# Editing a nanobody against the ribonuclease P protein component

The nanobody covered a mixed surface on the ribonuclease P protein component of a Gammaproteobacteria bacterium: a helix bearing phenylalanines and aspartates, strands with exposed aliphatic side chains, and loops carrying positive charge. Nothing was measured at the bench; all structures and binding outcomes were computed.

Target sequence: MAFEASAIAIQKQLNQSFPLSHRLAHSYEFDAVFDNNEARISSASLLLLAKQNTRGFNRLGMIVSKKSIPGSVQRSKVKRRIRETFRKIAPEHELGWDIVVLTRPKLNAEVDLTGHLQNSFTSLAEKLR

Starting nanobody: QVQLQESGGGLVQAGGSLRLSCAASGRIDDIFFAGWFRQAPGKEREFVAAILWDAFFTKYVDSVKGRFTISRDNSKNTVYLEMNSLKPEDTAVYYCGAPDIDNVRMSSPEGMAYWGQGTQVTVSS

Residues are numbered sequentially along each chain, without an antibody numbering scheme. Each variant was made from the incumbent, the best design up to that point, and compared with it.

## Variant 1: F57S/K59M

Carrying F57S/K59M, the modelled complex appeared less stable than the starting one. In binder CDR2, F57 had rested against target S27, F30 and I63, while binder K59 paired with target D35. The variant could not be placed reliably, perhaps through losing the ring, the charge or both.

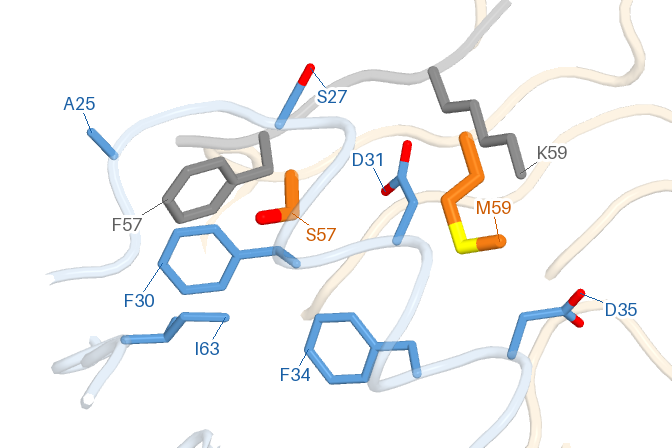
F57S/K59M near target F30, D35 and I63, with old side chains gray, new ones orange and target residues blue. In every panel, a dashed line is a polar contact in that particular model; the text follows the consensus of the predictions, so the two can differ.

## Variant 2: L52Y

With L52Y, the predicted complex seemed about as tightly bound, and leucine stayed. Both CDR2 side chains lay against target F34, suggesting room for a ring but little benefit from one.

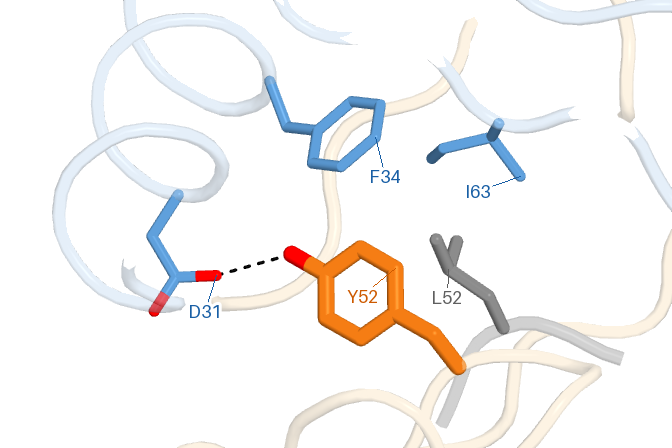
L52Y beside target D31, F34 and I63.

## Variant 3: M106K

Model output for M106K indicated impaired binding. The CDR3 methionine had contacted target F34 and made a backbone hydrogen bond to target D35. Lysine left the pose uncertain, plausibly because burying a charge beside phenylalanine is costly.

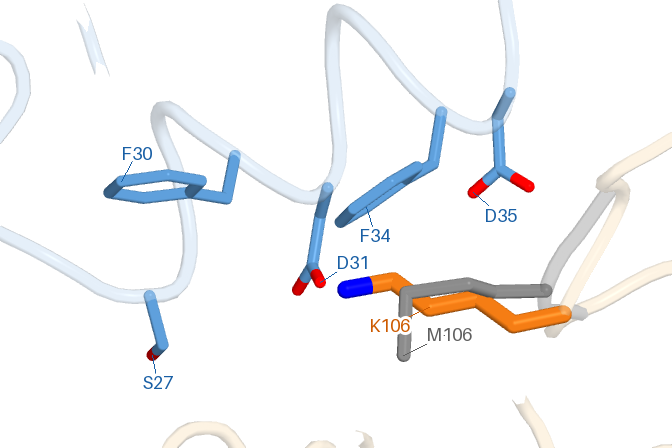
M106K, overlaid on the earlier pose, near target F34 and D35.

## Variant 4: I101W

Mutant I101W showed enhanced predicted binding and became the incumbent. In CDR3, isoleucine had reached target R104, whereas tryptophan also met target L47. The broader ring probably covered more of the strand's hydrophobic surface.

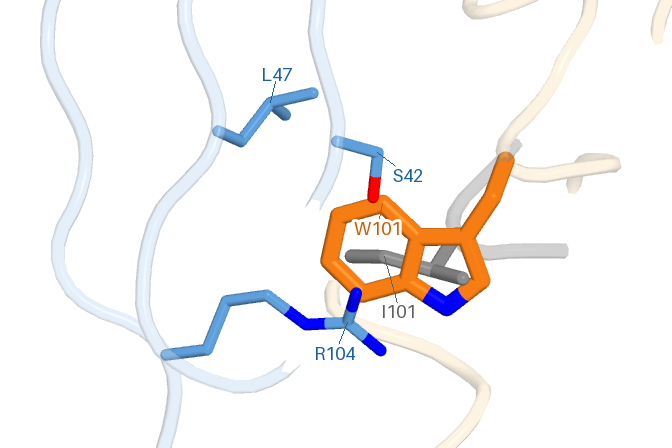
I101W with target S42, L47 and R104.

## Variant 5: D102Y

When D102Y was introduced, computed binding was essentially no different, so aspartate stayed. This CDR3 position traded a backbone hydrogen bond to target R40 for packing against target S42 and S43 and a hydrogen bond to target R104. Binder F32 and W101 gained contacts, while binder V104 lost its backbone bond to target N37. Gains and losses may have cancelled.

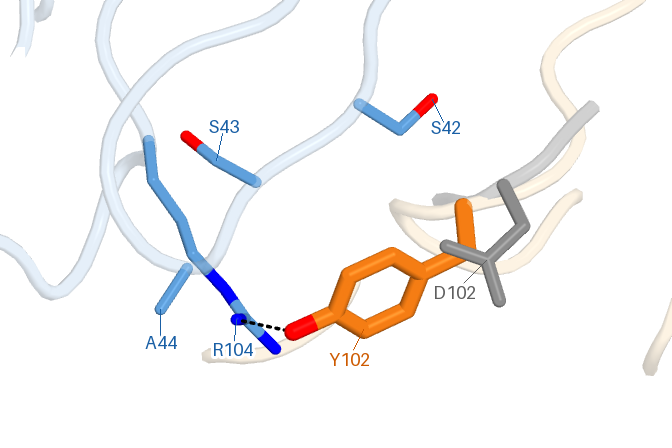
D102Y near target S42, S43 and R104, with the old binder overlaid on the new pose.

## Variant 6: F57T/R105Y

The F57T/R105Y variant was predicted to engage the target far less strongly than the incumbent did. Binder F57 had covered target S27, F30 and F34, and R105 in CDR3 had bonded to the backbone of target N37. No dependable pose emerged. Any relief of repulsion between binder R105 and target R40 was apparently outweighed, though neither edit could be blamed alone.

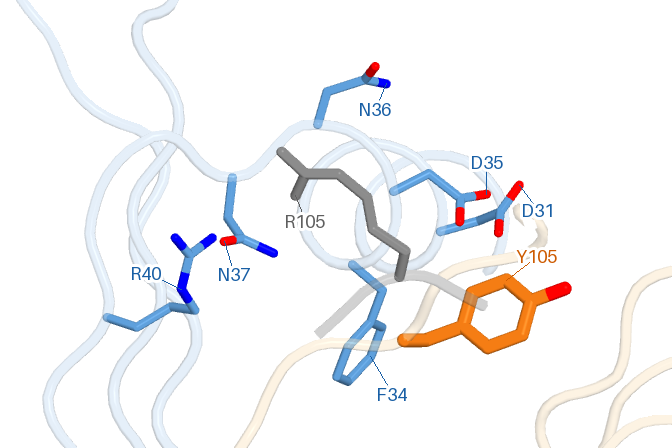
R105Y, overlaid on the earlier pose, near target D35, N37 and R40.

## Variant 7: D54E

Carrying D54E, the modelled complex appeared about as stable as the incumbent, which was retained. The CDR2 aspartate had only grazed target S65 and K66. The longer glutamate hydrogen-bonded to target S65 and the backbone of K66 and K67, but these bonds may merely have replaced bonds to water.

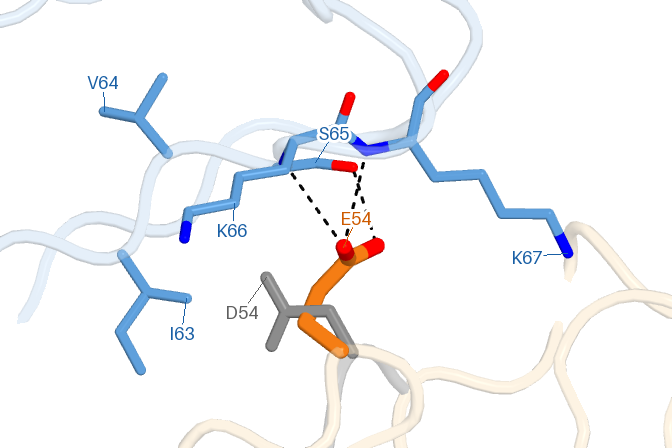
D54E alongside target S65, K66 and K67.

## Variant 8: F32E/S107D

With F32E/S107D, the predicted complex seemed far more loosely bound and had no settled geometry. F32 in CDR1 had touched target L47 and L102, and S107 in CDR3 had held target D35 through backbone and side-chain hydrogen bonds. A carboxylate among leucines, or one facing an aspartate, could each have been harmful.

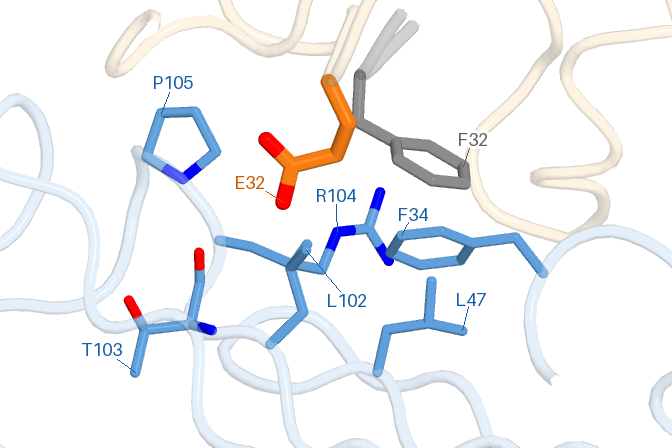
F32E near target F34, L47 and L102.

## Variant 9: F57H/M106I

Model output for F57H/M106I indicated greatly improved binding, and both edits were carried forward. Binder H57 kept target S27 and F34, gave up F30 and hydrogen-bonded to D31; a polar ring plausibly suited this partly aromatic, partly acidic helix. Binder I106 preserved methionine's contacts with a less flexible side chain. Elsewhere, binder D29 paired with target K67, and binder F33 and L52 reached target F34 and I63, respectively. Neither edit was tested alone.

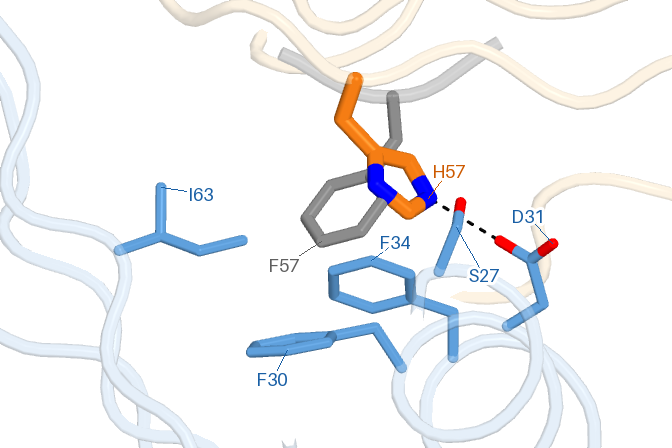
F57H among target S27, F30, D31 and F34.

## Variant 10: D54G

Mutant D54G showed diminished predicted binding. In the new incumbent, binder D54 lay against target S65 and K67, hydrogen-bonding to the serine and to the lysine's backbone. Glycine scarcely reached this loop, and binder W101 lost contact with target P105. A side chain here seemed to help seat CDR2.

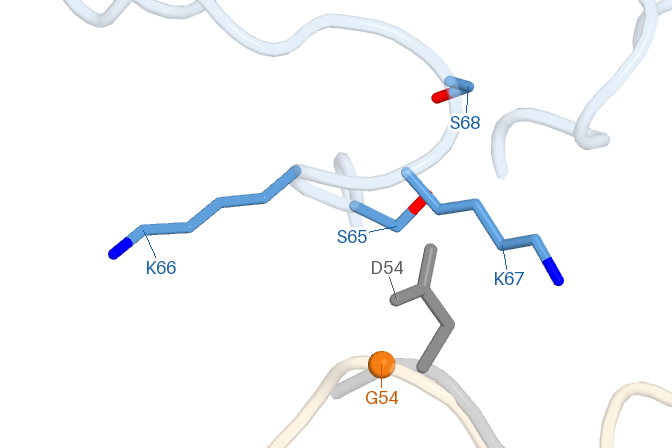
D54G beside target S65, K66 and K67.

## Variant 11: F32I

When F32I was introduced, computed binding hardly changed, and the incumbent stood. Binder F32 by then had no persistent contact, and isoleucine only brushed target L47, so little was apparently at stake.

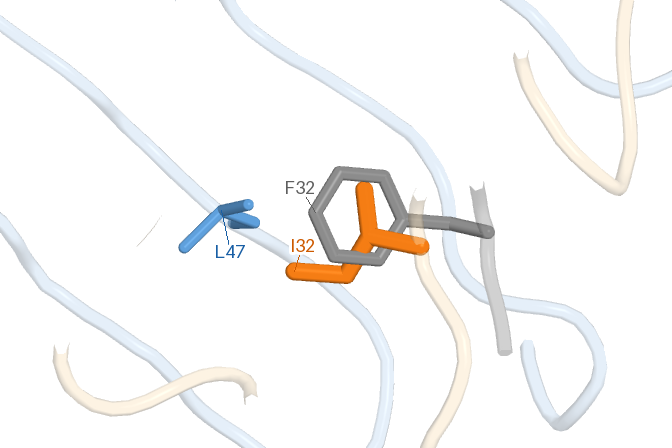
F32I near target L47.

## Variant 12: D102L/S107K

The D102L/S107K variant engaged the target far less strongly in the model, with no reliable placement. Binder D102 had hydrogen-bonded to target R40 and S42, and binder S107 to target D35. Leucine lacks a polar side chain, and lysine may have been too bulky for serine's place despite its complementary charge.

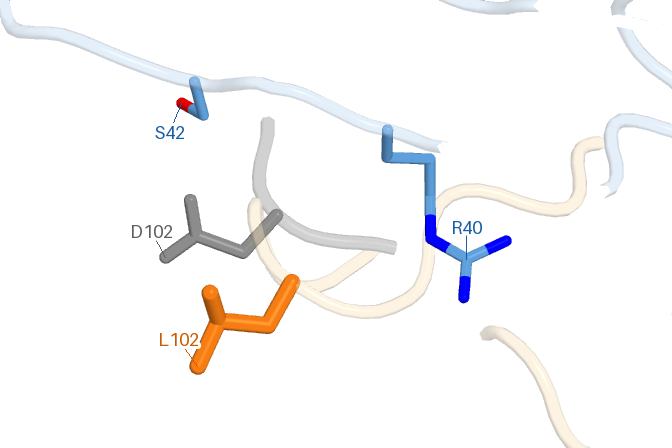
D102L with target R40 and S42.

## Variant 13: D54W/W101F/N103E/V104L

Carrying D54W/W101F/N103E/V104L, the modelled complex appeared far less stable than the incumbent. Binder W54 lost aspartate's hydrogen bonds, and binder F101 exchanged target P105 for S42. Binder L104 shifted from target F34 and L49 to L47, while binder positions 104 and 105 both lost their bonds to target N37. New salt bridges from binder E103 and D30 to target R40 and R104 did not compensate, possibly because CDR3 had lost its anchoring.

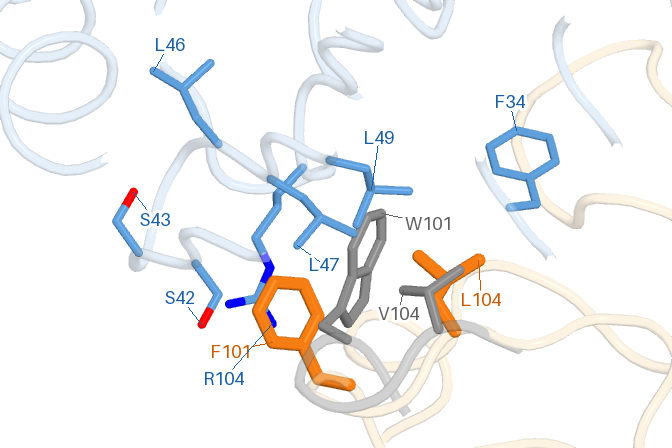
W101F/V104L near target F34, L47, L49 and R104.

## Variant 14: I28T/F33R/D102E/I106L

With I28T/F33R/D102E/I106L, the predicted complex seemed much more loosely bound, and its pose was unresolved. Binder I28 had been peripheral, but binder F33 and I106 had both contacted target F34. Arginine beside that ring was one suspect, although reshaping binder position 106 or lengthening D102, which had bonded to target R40 and S42, could also have mattered.

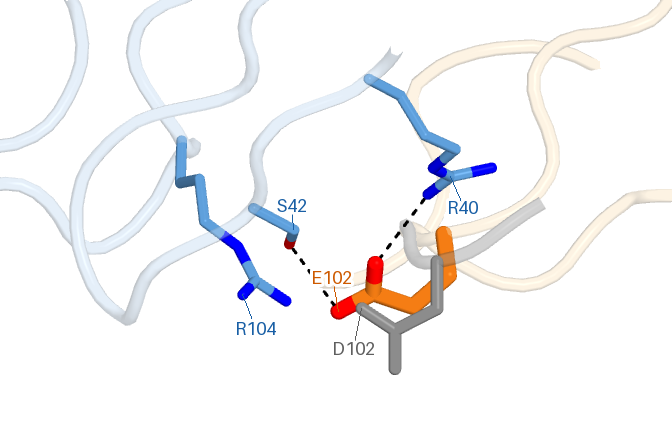
D102E near target R40, S42 and R104.

## Variant 15: D54Y/F56P

Model output for D54Y/F56P indicated roughly unaltered binding, and neither edit was kept. Binder Y54 lay against target K67 and P105 without aspartate's hydrogen bonds, while binder position 56 stayed off the interface. Added packing, including binder F32 against target F34 and L102, may have offset those bonds and the lost bridge from binder D29 to target K67.

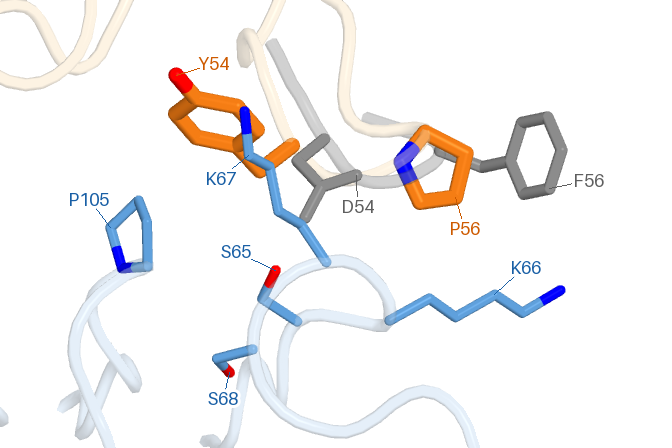
D54Y/F56P with target S65, K67 and P105.

## Variant 16: I28T/F32I/P99G/W101A

Mutant I28T/F32I/P99G/W101A showed enhanced predicted binding and became the incumbent. Binder A101 gave up tryptophan's packing but made a backbone hydrogen bond to target R40, while binder I32 met target R104. Binder D54 replaced D29 as the salt-bridge partner of target K67. Binder T28 and G99 made no lasting contact, though glycine may have let CDR3 settle differently. Since F32I alone had been neutral and tryptophan had earlier helped, the gain may have depended on the combination.

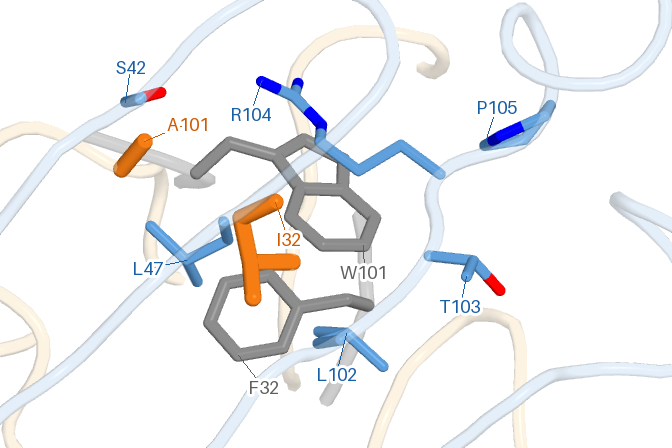
W101A/F32I near target L47, R104 and P105.

## The final design

The best design carried I28T/F32I/F57H/P99G/I101A/M106I and was predicted to bind far better than the start, with a confidently modelled interface.

Final sequence: QVQLQESGGGLVQAGGSLRLSCAASGRTDDIIFAGWFRQAPGKEREFVAAILWDAFHTKYVDSVKGRFTISRDNSKNTVYLEMNSLKPEDTAVYYCGAGDADNVRISSPEGMAYWGQGTQVTVSS

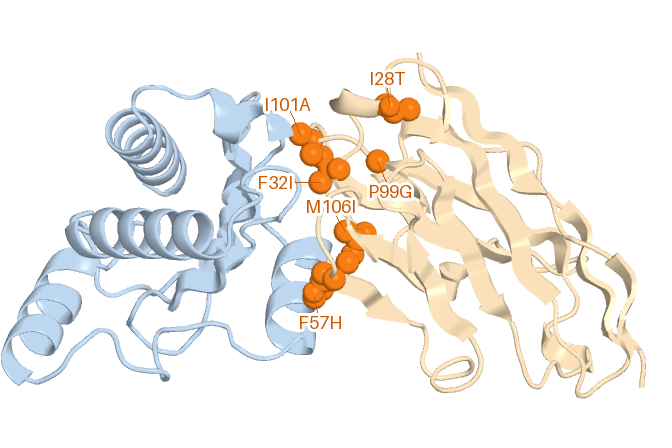
The final complex, with the target pale blue, the binder pale orange and side chains differing from the start as orange spheres.

## What this target wants from a binder

The predictions favored hydrophobic binder residues at 52 and 106 around target F34, and a ring at binder 57, with H57 alongside I106 faring best. Target D35 was held by binder K59 and the small, polar S107, while the CDR3 backbone bonded to target N37 and R40, and binder V104 covered target L49.

Binder position 54 accepted aspartate, glutamate or tyrosine beside target K67, but fared worse as glycine. The preferred size at binder 101 seemed to depend on context. The predictions disfavored variants that put charge against the hydrophobic patch, removed the ring at binder 57, charged binder 107 or broke the bonds to target N37, although most of that evidence came from combined edits.